Biochemist: The site on this DUF2255 domain-containing protein mixes greasy side chains with charged groups and exposed backbone, across strands, loops and a little helix. How can a nanobody cover the greasy parts while compensating the polar ones for the water they lose?

The target is: MSTWTDAELTTVDAVDELYVASVRPDGTMTRPVTIWAVRVDDRVYLRSVHGRGANWFKATRASGLGHVSIGGVERDVIFTEITDDAEQAQISQAYQAKYGRYAKSIVDSTRTPDALAATLLAIPR

The starting nanobody is: QVQLQESGGGLVQAGGSLRLSCAASGTIFSIDIMGWYRQAPGKEREFVATIAGDTPAGYADSVKGRFTISRDNAKNTVYLQMNSLKPEDTAVYYCAVFKDSTTRPYALHVYWGQGTQVTVSS

Folding the sequences together gives this model.
Amino acid sequence: MSTWTDAELTTVDAVDELYVASVRPDGTMTRPVTIWAVRVDDRVYLRSVHGRGANWFKATRASGLGHVSIGGVERDVIFTEITDDAEQAQISQAYQAKYGRYAKSIVDSTRTPDALAATLLAIPR
Amino acid sequence: QVQLQESGGGLVQAGGSLRLSCAASGTIFSIDIMGWYRQAPGKEREFVATIAGDTPAGYADSVKGRFTISRDNAKNTVYLQMNSLKPEDTAVYYCAVFKDSTTRPYALHVYWGQGTQVTVSS
């Protein structure tokens, strides 16, 4: 069973930008898109601040399979949606902790109803 | 090579249930990804559900709470339990297997079944 290593989780804490790509139904990969990512304990999460209509988010739903690159870390992943309110609250706290140095309006965009509705767990495979 | 054969489709009344099966021949490892997709007339093929090992990877929003994916790794078979069926679930359902590509990083080889028709009447 694949998990994130401590070194990988440390990198997620330290590096602002994650590049996400998705496997299309024909097996090819989409072009990477730059997003923010957070860690809670041993789990890594992605949110679409533009909601479920964002092209990269829709692409993750096409197969549920993808790839992430952050700070030299490269992992193939499975994307699964998060709906649990307590877990969503932990994720929101993690965005504030990691990115709180940015303007308040920018960080707040990660915690809107649209962003919560577009929240993924990235499971390494 | 992997060959996939779906079964279990048919005609069912709205609110009914069906269970689809997909048997794979050839070498399938527990880490390979199996899944279900569907295509309605005049529409693009769309994701329904995927499973890696014994862990469901995700479901399309339109089927969450109604469909359940499962897998018998000993039989190389993936299942889709479809409950509370609606007319909009009418489609050809395709089984897929995603295997790692040995020649291209970050890409998968995809094998598709022939499809099985599911028709949900109102």
């Amino acid at each position: 069973m694949s998990t994130w290593t401590d070194a990988e989780l440390t990198t997620v804490d330290a590096v602002d930008e994650l590049y996400v790509a998705s496997v299309r139904p024909d097996g090819t990969m989409t072009r990477p898109v730059t997003i923010w990512a957070v860690r809670v304990d041993d789990r890594v999460y992605l949110r679409s601040v533009h909601g479920r209509g964002a092209n990269w988010f829709k692409a993750t739903r096409a197969s549920g399979l993808g790839h992430v690159s952050i700070g030299g870390v490269e992992r193939d992943v499975i994307f699964t949606e998060i709906t649990d309110d307590a877990e969503q609250a932990q994720i929101s706290q993690a965005y504030q902790a990691k990115y709180g140095r940015y303007a308040k309006s920018i960080v707040d965009s990660t915690r809107t109803p649209d962003a919560l509705a577009a929240t993924l767990l990235a499971i390494p495979r | 090579q992997v060959q996939l054969q779906e079964s279990g489709g048919g005609l069912v009344q709205a609110g009914g249930s069906l269970r689809l099966s997909c048997a794979a021949s050839g070498t399938i490892f527990s880490i390979d990804i199996m899944g279900w997709y569907r295509q309605a007339p005049g529409k693009e093929r769309e994701f329904v559900a995927t499973i890696a090992g014994d862990t469901p990877a995700g479901y399309a929003d339109s089927v969450k709470g109604r469909f359940t994916i499962s897998r018998d790794n000993a039989k190389n078979t993936v299942y889709l339990q479809m409950n509370s069926l609606k007319p909009e679930d009418t489609a050809v359902y395709y089984c897929a297997v995603f295997k790692d590509s040995t020649t291209r990083p970050y890409a998968l080889h995809v094998y598709w079944g022939q499809g099985t028709q599911v028709t949900v009447s109102s």

Structural biologist: We can follow that through mutations, each made on the running best. However plausible they look, all the structures and binding effects here are predictions, not measurements. Numbering is sequential along each chain, with no antibody scheme.

Biochemist: The first candidate is D100G, in the binder's CDR3 loop. What does the aspartate touch?

Structural biologist: That is unknown, because the starting nanobody cannot be placed reliably on the target. The candidate ranks worse. With the acid gone and the backbone freer, its placement is still uncertain, so no contact explains the drop.

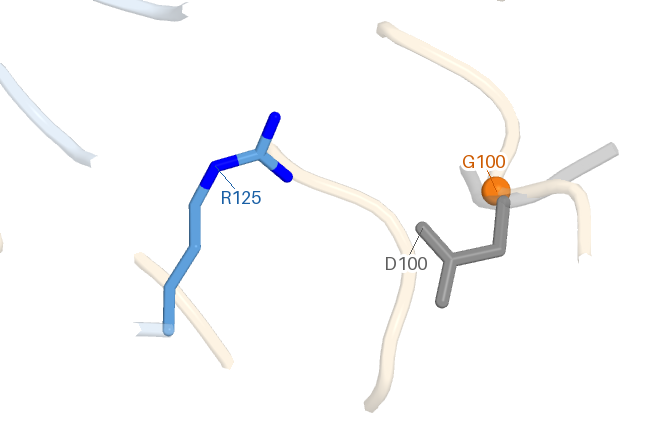
D100G near target R125, with the old side chain gray, the new one orange and target residues blue. Only one of the repeated predictions is pictured each time, with dashes for its possible hydrogen bonds; some don't hold up in repeat predictions, and the text doesn't count them.

Biochemist: What about T50R in CDR2 with A107L in CDR3?

Structural biologist: Neither small residue has a known partner. Predicted binding is reduced. Adding a positive charge and a larger hydrophobe yields no dependable pose, and I cannot separate their effects.

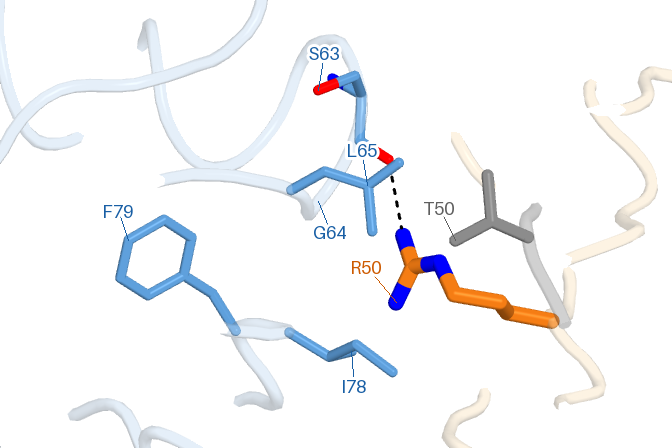
T50R with target S63, G64, L65, I78 and F79.

Biochemist: And F98M with L108I, both in CDR3?

Structural biologist: The original contacts are again uncertain, and the pair ranks worse. A ring becomes a flexible chain and a branch moves toward the backbone, but no clear interface emerges.

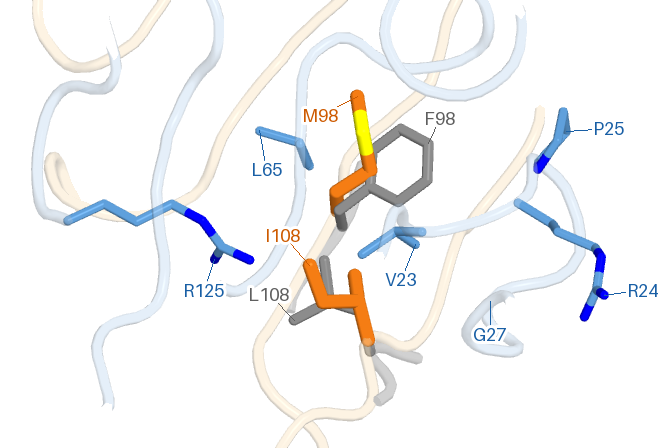
F98M and L108I with target V23, R24, P25, G27, L65 and R125.

Biochemist: Suppose three aromatics change together: Y59N in CDR2, and F98V and Y106F in CDR3.

Structural biologist: I cannot assign partners to those rings. Against the start, predicted binding is reduced. Two rings and a further hydroxyl are removed, and the complex remains too uncertain to show which matters.

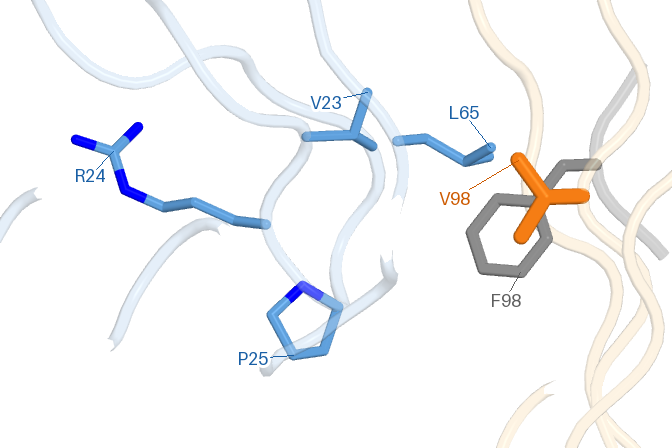
F98V with target V23, R24, P25 and L65.

Biochemist: How does F98I fare alone?

Structural biologist: What F98 touches at this stage is unresolved. Isoleucine ranks worse and also leaves the pose unsettled. Both are hydrophobic, so the ring's size or shape may matter, perhaps within the nanobody itself.

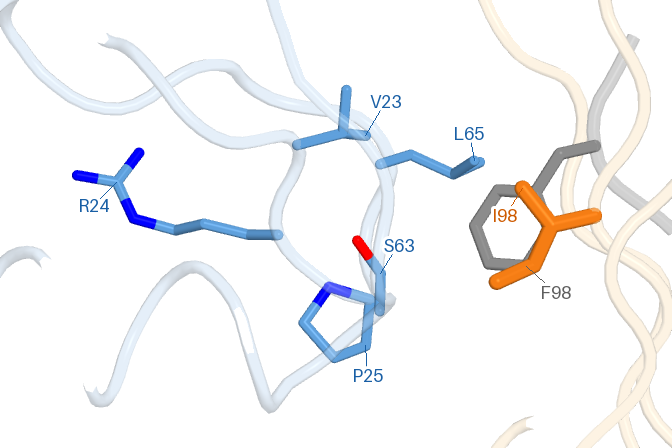
F98I with target V23, R24, P25, S63 and L65.

Biochemist: What of I33A in CDR1, with D100P and A107V in CDR3?

Structural biologist: None has established contacts, and predicted binding is reduced. These mutations trim a hydrophobe, restrict the backbone and add a branch, with no trustworthy geometry to interpret.

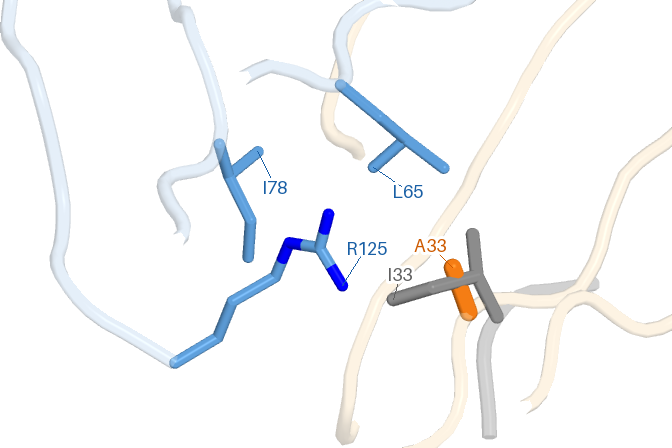
I33A with target L65, I78 and R125.

Biochemist: Then T50Y and A57T in CDR2, with L108H in CDR3?

Structural biologist: Their earlier partners are equally unclear. This combination ranks worse. Each new side chain can form hydrogen bonds, yet the nanobody still finds no definite position.

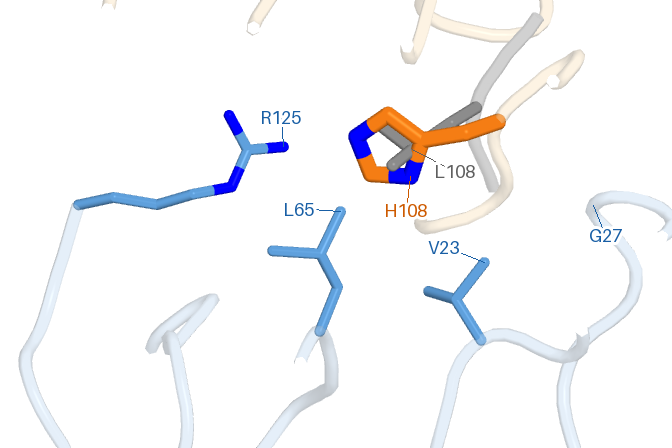
L108H with target V23, G27, L65 and R125.

Biochemist: And I33V in CDR1 with L108Y in CDR3?

Structural biologist: Neither old residue can be located against the target. Predicted binding is greatly improved, and this becomes the running best, with a defined pose. Binder V33 rests on target L65. Binder Y108 lies against target V23, L65 and R125, hydrogen-bonds to R125, and pairs its backbone with that of G27. Tyrosine plausibly suits this spot because its ring covers hydrophobic strand residues while its hydroxyl meets a polar neighbour, though V33 may share the credit.

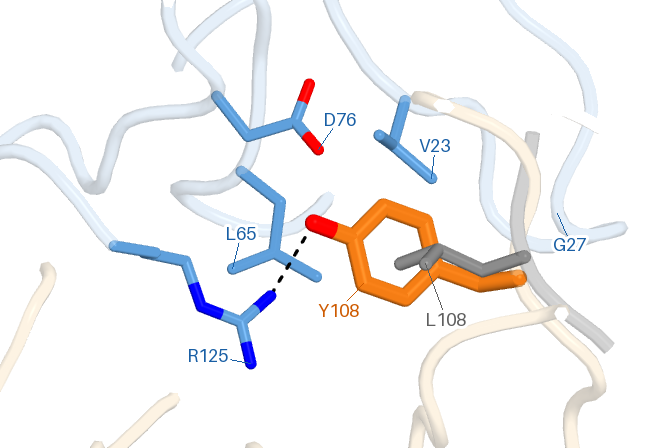
L108Y with target V23, G27, L65, D76 and R125.

Biochemist: What happens with I31V and D32G in CDR1, plus Y108F?

Structural biologist: Beforehand, the backbone of I31 hydrogen-bonds to target R125, D32 grazes that residue, and Y108 makes the contacts just described. The candidate ranks worse. V31 and G32 have no lasting contact. F108 keeps target V23, G27 and R125 but loses L65 and the hydrogen bond to R125. Despite some new packing elsewhere, binder Y37 and T50 also lose bonds to the target backbone. Lost hydrogen bonding is a likely cost, but no single mutation can be blamed.

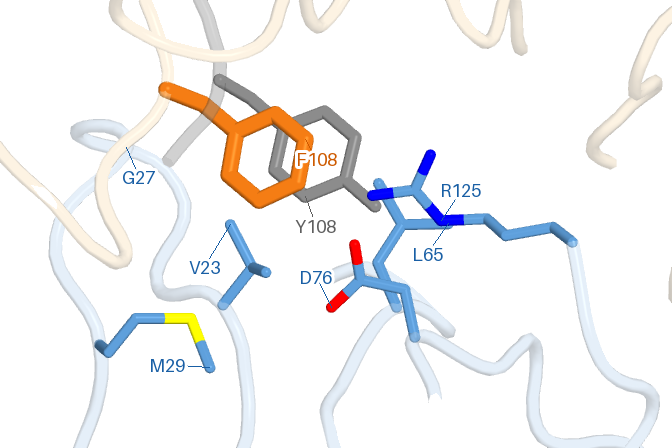
Y108F with target V23, G27, M29, L65, D76 and R125.

Biochemist: How about D100R, Y106G and H109D, all in CDR3?

Structural biologist: D100 only brushes target R125, Y106 leans on target H67, and H109 has no stable partner. Predicted binding is improved, so all three carry forward. R100 forms a salt bridge with D76 on a target strand, G106 skims M29, and D109 stays unengaged. The new charge pair probably outweighs losing the H67 contact and the packing of Y108 against R125, although R100 is not tested alone.

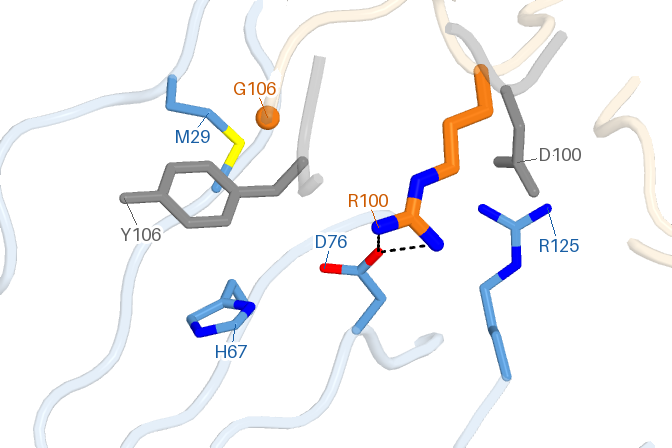
Y106G and D100R with target M29, H67, D76 and R125.

Biochemist: What does P56L do in CDR2?

Structural biologist: The proline hardly reaches target T80. Leucine ranks far better and joins the running best. It settles against target S2 and I123, and the pose shifts: binder V33 gains packing on R125, framework Y37 leaves P25 and moves its hydrogen bond from the A62 backbone to that of S63, and framework F47 leaves A62. The gain belongs to this mutation, perhaps through longer hydrophobic reach, release of proline's backbone constraint, or both.

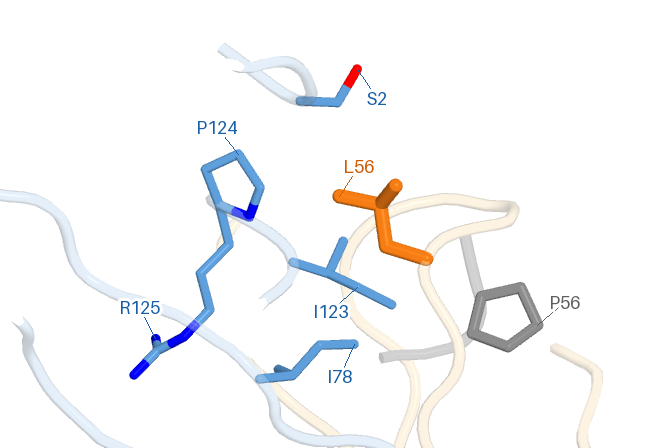
P56L, with the old binder laid onto the new pose, beside target S2, I78, I123, P124 and R125.

Biochemist: Take F29S and I31D in CDR1, with A107L in CDR3.

Structural biologist: In the running best, F29 and I31 have no persistent contact, and A107 just meets target G27. Predicted binding is improved, and all three are kept. L107 packs against the target loop at T28 and M29, the D31 backbone hydrogen-bonds to R125, and binder Y108 gains packing on L65. S29 has no steady partner. The added hydrophobic contact may help. A107L also appears in an earlier candidate that ranks worse, so any benefit may depend on an established pose or its companion mutations.

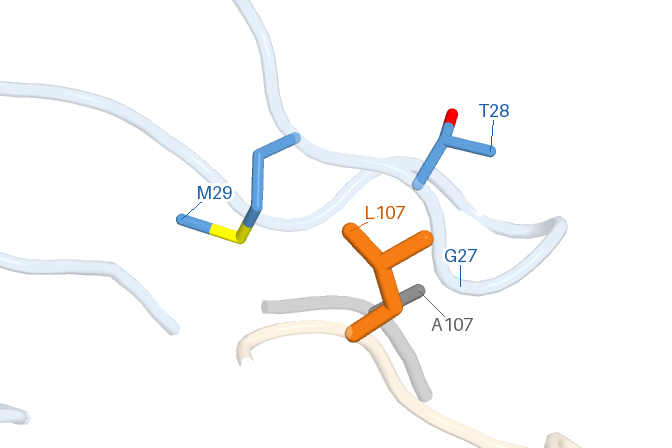
A107L with target G27, T28 and M29.

Biochemist: And A52G in CDR2, with R100N and V110I in CDR3?

Structural biologist: A52 lightly touches target I78 and R125, R100 holds the D76 salt bridge, and V110 skirts the loop from P25 to G27. Predicted binding is greatly reduced. I110 fits more closely against that loop, but N100 only grazes R125 and G52 only I78. Binder Y108 loses L65, and framework W112 loses its hydrogen bond to the P25 backbone. I suspect the missing salt bridge most, since asparagine is short and neutral, but the other mutations may contribute.

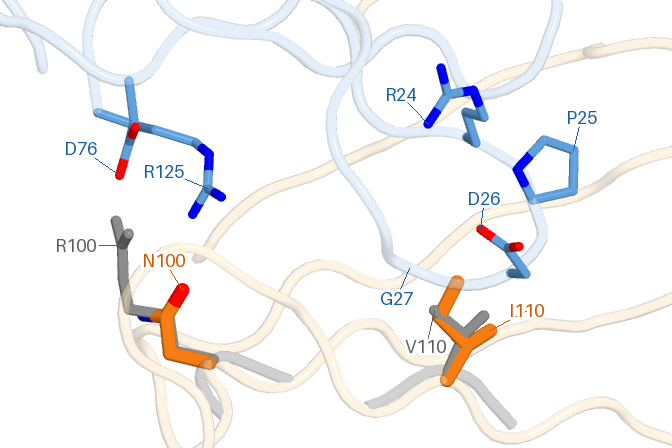
V110I and R100N with target R24, P25, D26, G27, D76 and R125.

Biochemist: What about F98W, L107V and Y108F within CDR3?

Structural biologist: F98 sits on target V23, S63 and L65, and L107 on T28 and M29. Y108 covers V23, G27 and L65 while hydrogen-bonding to R125. This candidate ranks worse. W98 extends to target R24 and P25, but the shorter V107 gives up T28 and M29, and F108 again loses L65 and the R125 bond. The larger ring apparently fails to repay those losses.

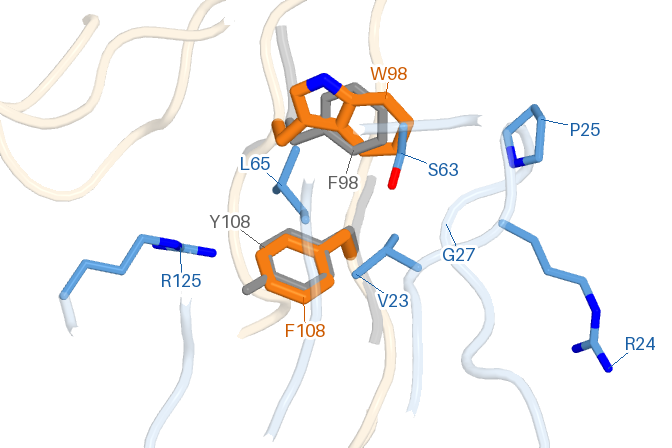
Y108F and F98W with target V23, R24, P25, G27, S63, L65 and R125.

Biochemist: How do D31L in CDR1 and G106S in CDR3 compare?

Structural biologist: D31 bonds to target R125 through its backbone, and G106 is at the edge of M29. Here predicted binding is reduced. L31 keeps the backbone bond and S106 brushes G27 and M29, while neighbouring L107 slips off M29. Serine may reshape the loop, or removing an acid near arginine may cost some attraction. The contacts do not settle it.

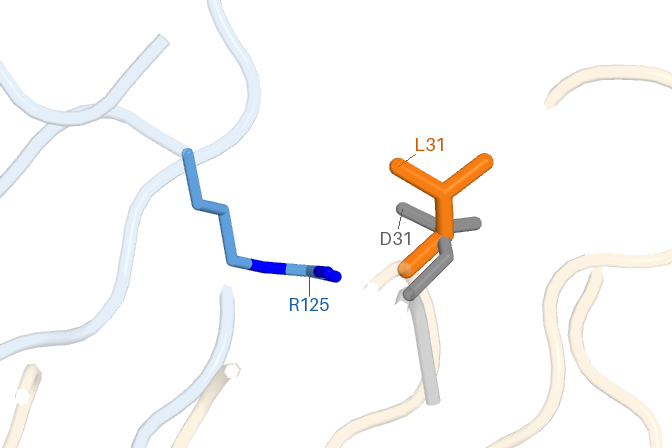
D31L with target R125.

Biochemist: Consider A52Y and G58S in CDR2, together with G106S.

Structural biologist: All three make only glancing contacts with the target: A52 with I78 and R125, G58 with I78 through T80, and G106 with M29. The candidate ranks far worse. Y52 presses on I78 and R125, S58 hydrogen-bonds to target R61, and S106 still skims M29. Meanwhile binder V33 loses R125, and Y37 retreats from S63 to P25 and A62. That reverses changes seen with P56L, suggesting the added bulk displaces a better arrangement.

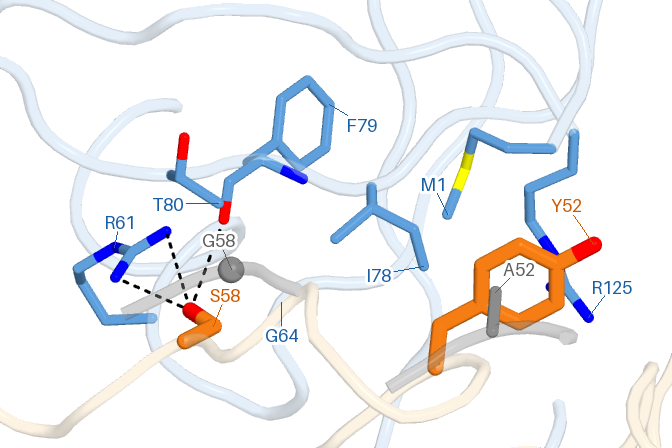
A52Y and G58S with target R61, G64, I78, F79, T80 and R125.

Biochemist: And T50Y by itself, in CDR2?

Structural biologist: T50 makes faint contact with target S63, G64, L65 and I78. With tyrosine, predicted binding is sharply reduced. The ring packs against S63, G64 and I78 and gains a hydrogen bond to the F79 backbone. However, binder Y37 loses its hold on S63, and V33 loses R125. The large side chain seems to make its contacts at its neighbours' expense.

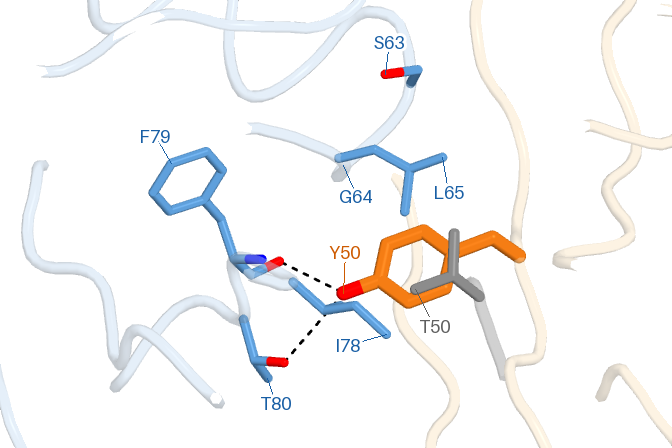
T50Y with target S63, G64, L65, I78, F79 and T80.

Biochemist: Which design is best overall?

Structural biologist: The one carrying F29S, I31D, I33V, P56L, D100R, Y106G, A107L, L108Y and H109D. It ranks far better than the start, and its interface is predicted with confidence.

Its sequence is: QVQLQESGGGLVQAGGSLRLSCAASGTISSDDVMGWYRQAPGKEREFVATIAGDTLAGYADSVKGRFTISRDNAKNTVYLQMNSLKPEDTAVYYCAVFKRSTTRPGLYDVYWGQGTQVTVSS

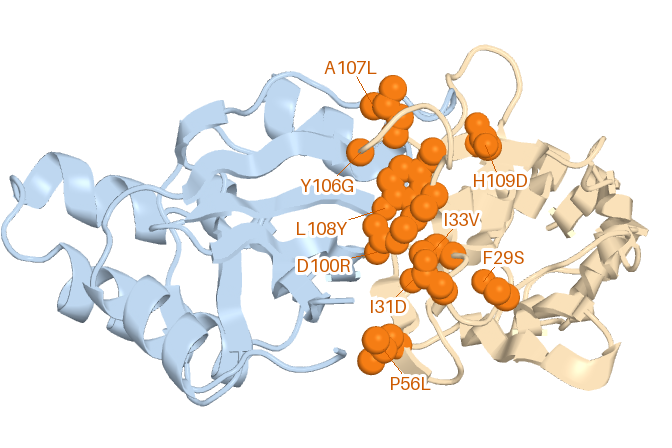
The whole final complex, with the target pale blue, the binder pale orange and side chains that differ from the start as orange spheres.

Biochemist: So what does this target want from a binder?

Structural biologist: The predictions favor hydrophobic cover over target V23 and L65, supplied by binder F98, Y108 and V33, with the tyrosine also hydrogen-bonding to target R125. Around that centre, they favor leucine at binder 56 against target I123, leucine at 107 against T28 and M29, and a long positive side chain at 100 to reach D76. Of these gains, only P56L is isolated.

They also favor a set of backbone interactions. Binder Y37, F47 and W112 bond to the target backbone at S63, R61 and P25, respectively. Binder Y59, D61 and K64 engage the strand around target E81, and the binder's backbone at D31 meets R125.

The predictions argue against tyrosine at binder 50 and, less directly, against added bulk at 52 and 58, shortening 107, or removing the hydroxyl at 108 or the charge at 100. An extra contact is not expected to help binding when it dislodges those already holding the pose.